# Minibinder mutations against the thioesterase THEM4

A tryptophan on one of the target's helices marked this site, which also took in the charged loop after that helix and a strand near the N-terminus. The target was acyl-coenzyme A thioesterase THEM4 from Actinomycetes, possibly a single domain, and the binder was a helical protein of 65 residues. All structures here were computed, and the verdicts came from predicted interface scores, not from measurements of affinity.

Target sequence: MTVHRLTGTTHRETHCFVCSPTNESGLRIPFDYDDVAKVVHARFSFGENQSGAPTFVHGGIALAVLNEAMAWAVVSETGDFAVAASMTTDFRRPLRIGSGYSVRGTVLSRDAGQVRAEATIADDSARACAHAEAWFRVLSAATAQRLKARVARP

Starting binder: QPTISELVAYYRRRLAERYAEAAKAGDDKYFYLFLLLNRAQRYAEEGNTEEARRVFAEFLREIRQ

Here is the predicted structure of the unmutated complex.
């Protein structure tokens, strides 16, 4: 099994709200990619600073986590950075403050520079809490290379 | 003469075995090498042999540094 830690890379140095380990205002979720299964996964738990309704995680936070898992799946599988073009999400069970969750993201299909992906947040009983599908546009090799050069050369 | 896909598979295994700890740590150079292999494989699967070769040549240059 070949697992790649996706957070903290300087080739995509950002202050990503979801995954950057150095964004003091962010979620700092470490994502891993299983190169055999072709799955992005992460575990997380949130506190009051991510609440929506009392005791529940804000639905927008769940959206951000789903989007990040899908985006990393696209990047990992295609080798190029990508941006989301559209996303649909089903919220099935609310996420609770203080509870543990996991997210898994995968690529469903590819057609040239357009990629469809999905992600699911599940609780400790493996019950699906939220599910998303999205279309991504893979950035041109020239654009991706230029962005990497800026980040990698301080 | 190995195909680009065969070369990608060979180097993917070599990187996974030799640099497993760097991959787990999120080392930027080895993540970039991993992405180059996957990009070359994608171009090969799309039938874009010229781009697949160009990307694989870039991979070879990077592993020699």
């Amino acid at each position: 099994m070949t697992v790649h830690r996706l957070t903290g890379t300087t080739h995509r140095e950002t202050h990503c709200f979801v995954c950057s380990p150095t964004n003091e205002s962010g979620l700092r979720i470490p994502f891993d990619y299983d190169d055999v299964a072709k799955v992005v996964h992460a575990r997380f738990s949130f506190g009051e600073n991510q609440s929506g309704a009392p005791t529940f995680v804000h639905g927008g936070i769940a959206l951000a986590v789903l989007n990040e898992a899908m985006a990393w799946a696209v990047v990992s599988e295609t080798g190029d950075f990508a941006v989301a073009a559209s996303m649909t999400t089903d919220f099935r069970r609310p996420l609770r403050i203080g509870s543990g969750y996991s997210v898994r993201g995968t690529v469903l299909s590819r057609d040239a520079g357009q990629v469809r992906a999905e992600a699911t947040i599940a609780d400790d009983s493996a019950r699906a809490c939220a599910h998303a599908e999205a279309w991504f546009r893979v950035l041109s090799a020239a654009t991706a290379q230029r962005l990497k050069a800026r980040v990698a050369r301080p | 003469q190995p195909t680009i896909s065969e070369l990608v598979a060979y180097y993917r295994r070599r990187l996974a075995e030799r640099y497993a700890e760097a991959a787990k740590a999120g080392d930027d150079k080895y993540f970039y090498l991993f992405l180059l292999l996957n990009r070359a494989q994608r171009y090969a699967e799309e039938g874009n042999t010229e781009e697949a070769r160009r990307v694989f040549a870039e991979f070879l240059r990077e592993i020699r540094q």

The binder's third helix made most of the initial contacts, with Phe31 lying against target Leu6, Thr9 and Trp72. Each step was compared with the reference, the best design up to that point.

## Step 1: Lys24Pro/Lys29Gln/Arg39Ala

Predicted binding was reduced by Lys24Pro/Lys29Gln/Arg39Ala, and no reliable pose emerged. Both lysines had only grazed the target, whereas Arg39 had hydrogen-bonded to the backbone of target Gly79 and formed a salt bridge with Asp80. Losing the arginine was a plausible cause, but proline could also have disturbed the second helix, and the effects were not separated.

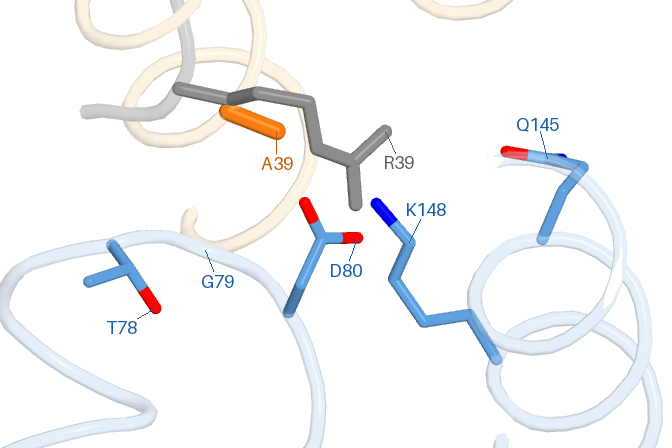
Arg39Ala near target Gly79, Asp80 and Lys148, with the old side chain gray, the new one orange and target residues blue. Only one of the repeated predictions is pictured each time, with dashes for its possible hydrogen bonds; the text goes by what most predictions agree on, which may be fewer bonds.

## Step 2: Leu35Phe

Leu35Phe came out far behind in the prediction. Leucine had rested on target Val75 and Gly79, while the mutant could not be placed with confidence. A rigid ring was probably too bulky for this close approach to the end of the target helix.

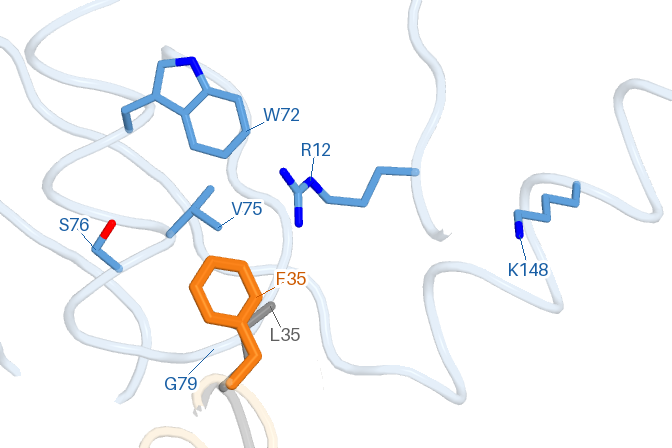
Leu35Phe with target Trp72, Val75, Ser76 and Gly79.

## Step 3: Tyr32Phe

Tyr32Phe was inferior by the score and gave no dependable pose. Tyrosine had packed against target His11 and Lys148. Its hydroxyl may have suited these polar neighbours, although no hydrogen bond was seen.

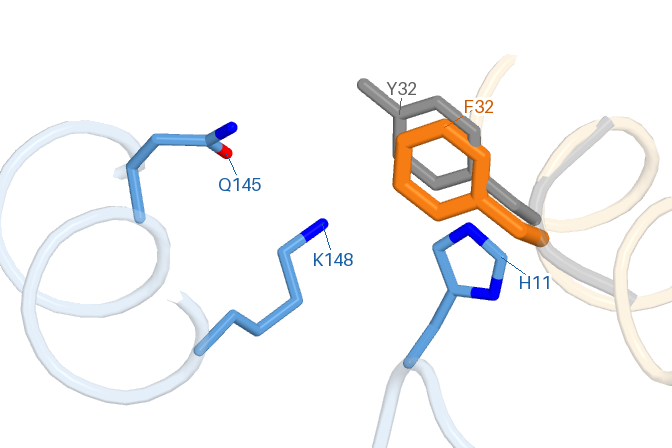
Tyr32Phe beside target His11 and Lys148.

## Step 4: Arg12His

Arg12His left predicted binding essentially unchanged. The binder's arginine had paired with target Asp35 while lying near the like-charged Lys38, and histidine made no lasting contact. Giving up an attraction and a repulsion together may have balanced out. Arginine was retained.

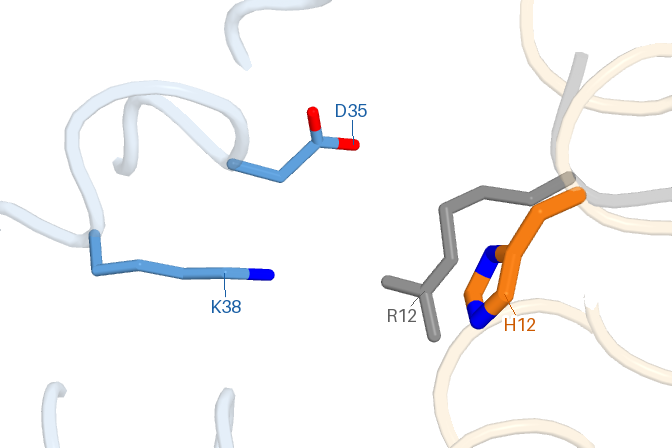
Binder Arg12His near target Asp35 and Lys38.

## Step 5: Glu45Asp

Glu45Asp came out about level in the prediction. The shorter acid still formed the salt bridge with target Arg110, which probably explained the tolerance. The reference kept glutamate.

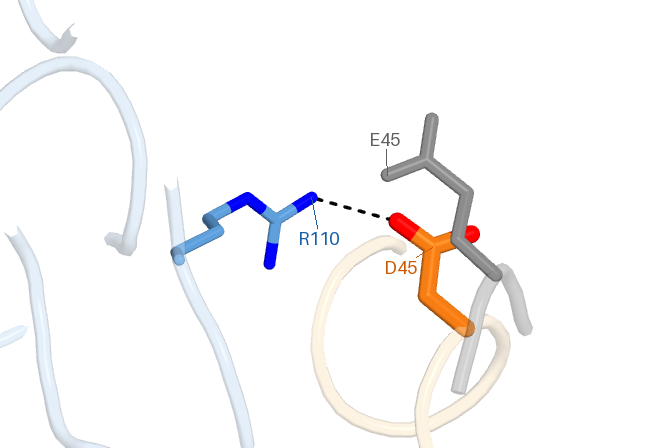
Glu45Asp opposite target Arg110.

## Step 6: Ala23Arg

Ala23Arg was expected neither to help nor to hurt. Alanine had made a backbone-to-backbone hydrogen bond with target Arg5, whereas arginine found no steady partner. The contacts did not explain why that loss cost so little, and the mutation was not adopted here.

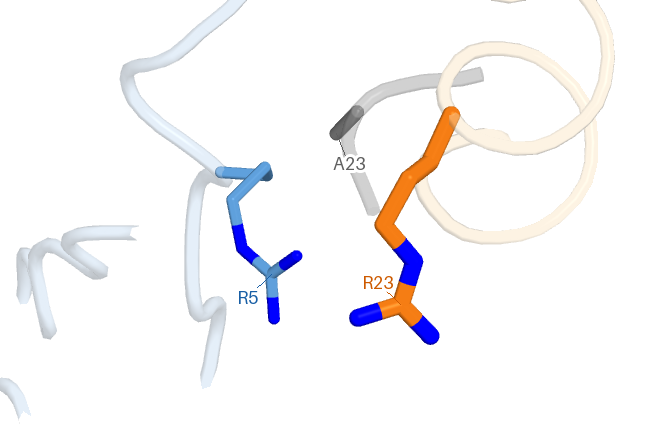
Ala23Arg near target Arg5, with the old binder laid onto the new pose.

## Step 7: Arg42Leu

Predicted binding was sharply reduced by Arg42Leu. Arginine had packed on target Thr78, hydrogen-bonded to its backbone and paired with Asp80. The leucine variant had no trustworthy pose, perhaps because a shorter, wholly nonpolar side chain fitted this polar patch poorly.

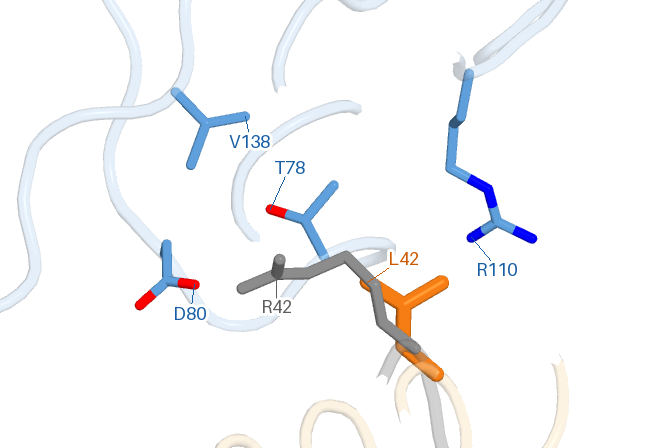
Arg42Leu with target Thr78, Asp80, Arg110 and Val138.

## Step 8: Ala20Pro

Ala20Pro was superior by the score and became the reference. Neither residue at this second-helix position held a steady target contact. Elsewhere, the backbone of binder Gly26 gained a hydrogen bond to target Arg12, while Asp28 lost its backbone bond to target His11 and Tyr32 stopped packing on that histidine. Proline restricts the backbone, so it may have acted indirectly by repositioning this stretch.

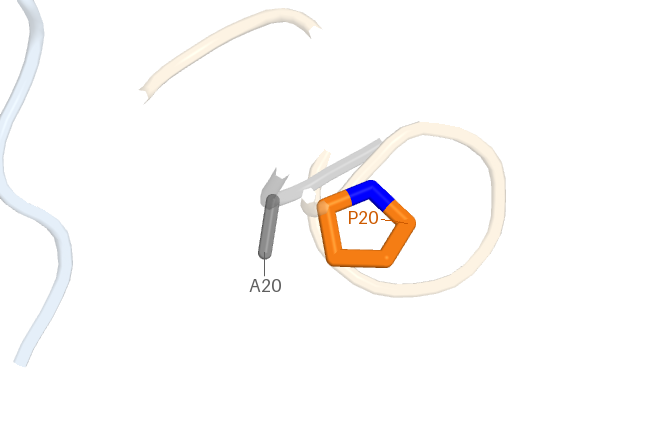
Ala20Pro, with no target residue close enough to be drawn.

## Step 9: Asp28Gly

With Asp28Gly, predicted binding stayed about the same. In the new reference, aspartate had hydrogen-bonded to target His11 and formed a salt bridge with target Arg12. Glycine merely brushed Thr9 and Thr10 of that loop, while binder Ala23 gained packing on target His4. The loop contacts thus appeared dispensable, though aspartate stayed.

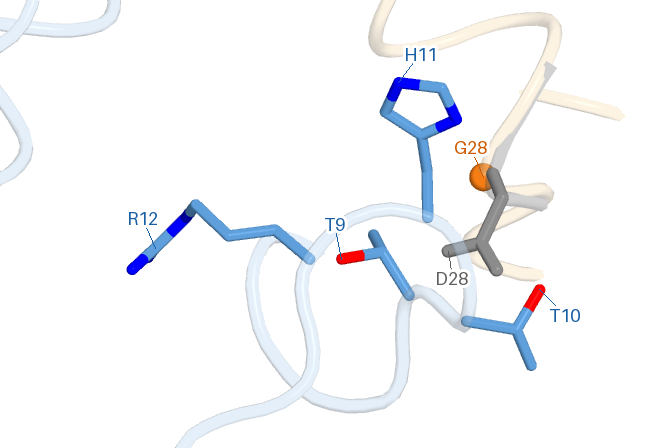
Asp28Gly beside target Thr9, Thr10, His11 and Arg12.

## Step 10: Phe34Trp

Phe34Trp improved predicted binding and was carried forward. In the reference, phenylalanine had packed on target His4 and Tyr33. Tryptophan kept both and also reached Leu6 and Ser76, suggesting that its larger ring better filled the space between the target's strands and helix.

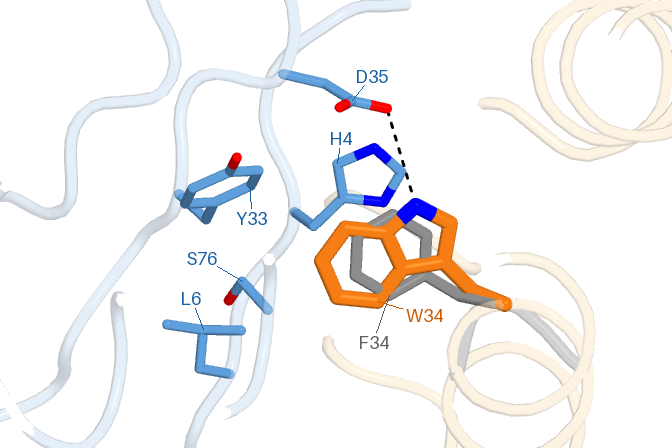
Phe34Trp among target His4, Leu6, Tyr33, Asp35 and Ser76.

## Step 11: Ala16Ile/Ala23Arg/Ala25Gln

Ala16Ile/Ala23Arg/Ala25Gln came out ahead in the prediction, and all three mutations entered the reference. Ile16 packed on target Thr2, where alanine had lacked a stable contact. Arg23 kept the backbone bond to target Arg5, lay along Thr2, Val3 and His4, and hydrogen-bonded to the Val3 backbone. Gln25, like the alanine before it, touched the target only lightly.

Better coverage of the target's N-terminus was a likely reason, but no single mutation could be credited. Ala23Arg alone had been neutral in step 6, so its contribution may have depended on the surrounding changes.

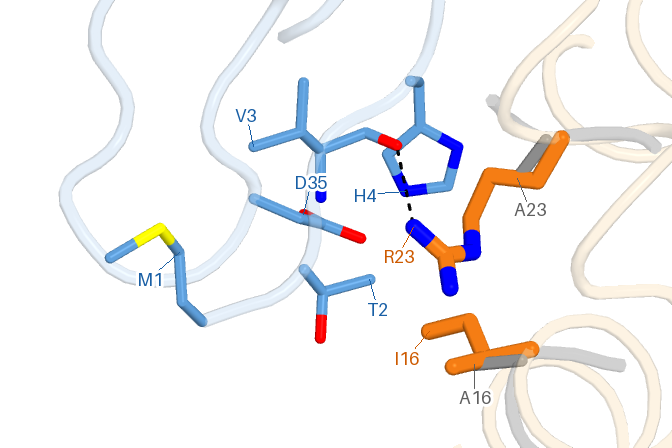
Ala23Arg and Ala16Ile along target Thr2, Val3 and His4.

## Step 12: Glu45Asp

On this reference, Glu45Asp was expected to hurt badly. Aspartate scarcely reached target Arg110, the salt bridge disappeared and the pose shifted. Binder Ile16 left target Thr2, and Arg23 replaced binder Arg12 as the partner of target Asp35. Since the same mutation had been tolerated in step 5, the intervening changes may have seated the binder so that glutamate's extra length was needed.

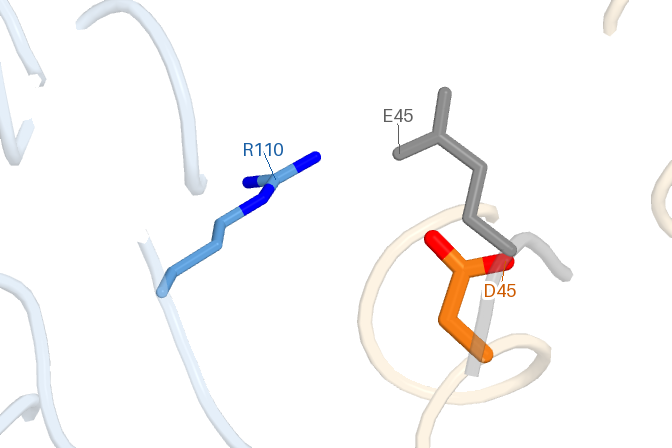
Glu45Asp and target Arg110.

## Step 13: Arg42Tyr

Arg42Tyr was roughly equivalent by the score, so arginine remained. Tyrosine gave up the hydrogen bond to target Thr78 and the salt bridge with Asp80, but packed on Thr78 and Arg110 and removed a like-charge pairing with the latter. Taken with leucine's result on an earlier reference, this suggested that a long side chain with a polar tip mattered more than charge.

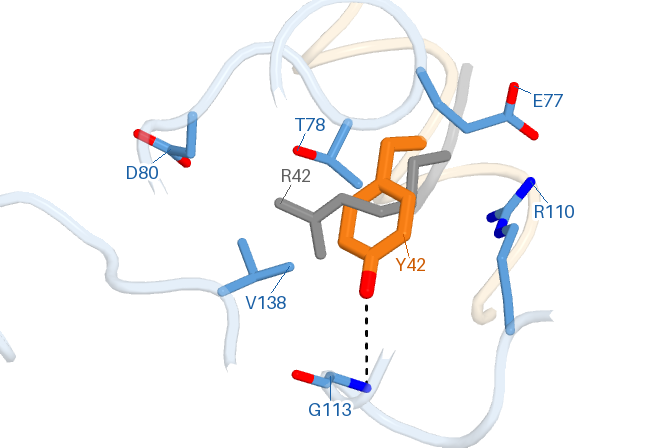
Arg42Tyr with target Thr78, Asp80 and Arg110.

## Step 14: Trp34Leu

Trp34Leu was far inferior by the score. In place of tryptophan's packing on target His4, Leu6, Tyr33 and Ser76, leucine made only glancing contact with His4 and Asp35. The binder shifted, its Phe31 moved onto target His4 and Tyr33, and its Arg12 and Ile16 lost their partners. Leucine was apparently too small to fill the space.

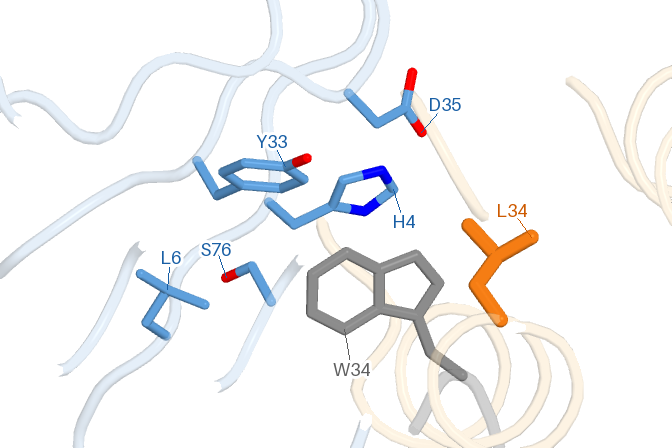
Trp34Leu among target His4, Leu6, Tyr33, Asp35 and Ser76.

## Step 15: Arg23Asp

Arg23Asp greatly reduced predicted binding. The backbone bond to target Arg5 survived, but the packing along Thr2, Val3 and His4 and the hydrogen bond to Val3 were lost. A short acid could neither cover that stretch nor donate a side-chain hydrogen bond. Because alanine had served in earlier references, the negative charge may also have counted against it.

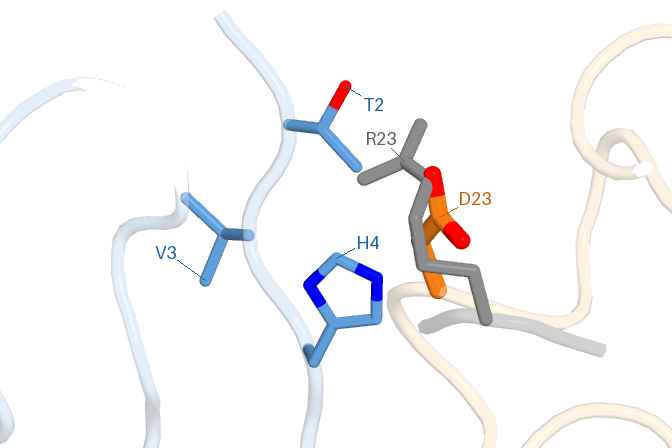
Arg23Asp beside target Thr2, Val3 and His4.

## Step 16: Ile16Gln/Trp34Phe/Asn38Gln

The prediction put Ile16Gln/Trp34Phe/Asn38Gln behind the reference. Gln16 still packed on target Thr2 and added hydrogen bonds to it and Asp35, while binder Arg12 lost its salt bridge with Asp35. Gln38 preserved asparagine's bond to the backbone of target Ser76. Phe34 no longer reached target Leu6 or Ser76. This reversal of step 10 was a likely contributor, though the other mutations could not be excluded.

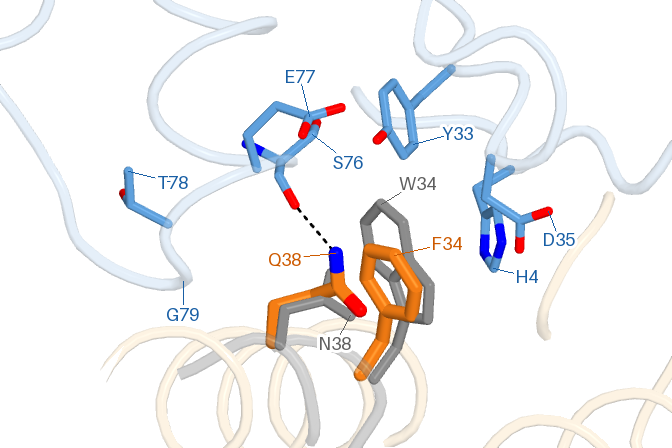
Trp34Phe and Asn38Gln with target His4, Tyr33, Asp35 and Ser76.

## The resulting design

The best design overall was the reference from step 11, carrying Ala16Ile/Ala20Pro/Ala23Arg/Ala25Gln/Phe34Trp. It was far superior to the start by the score, and its interface was predicted with confidence.

Final binder: QPTISELVAYYRRRLIERYPEARKQGDDKYFYLWLLLNRAQRYAEEGNTEEARRVFAEFLREIRQ

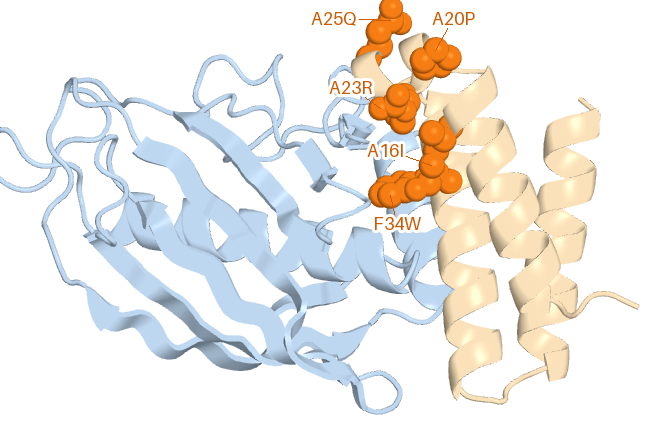
The final complex, with the target pale blue, the binder pale orange and side chains that differ from the start as orange spheres.

## What the predictions favored at this site

The predictions favored a hydrophobic centre on the binder's third helix: tryptophan at 34 against target His4, Leu6, Tyr33 and Ser76, and leucine at 35 against Val75 and Gly79. Phe31, which was never varied, covered target Leu6 and Trp72.

Along the same helix, binder Asn38 and Arg39 bonded to the target backbone at Ser76 and Gly79, with Arg39 also pairing with Asp80, though neither was tested alone. Position 42 accepted arginine or tyrosine over target Thr78, and position 45 needed glutamate's reach to Arg110 in the final design. Near the target's N-terminus, the favored combination included Ile16 and Arg23, with Pro20 apparently helping indirectly.

The changes to avoid, according to the predictions, were a smaller side chain at binder position 34, phenylalanine at 32 or 35, leucine at 42, and aspartate at 23 or, in the final design, at 45.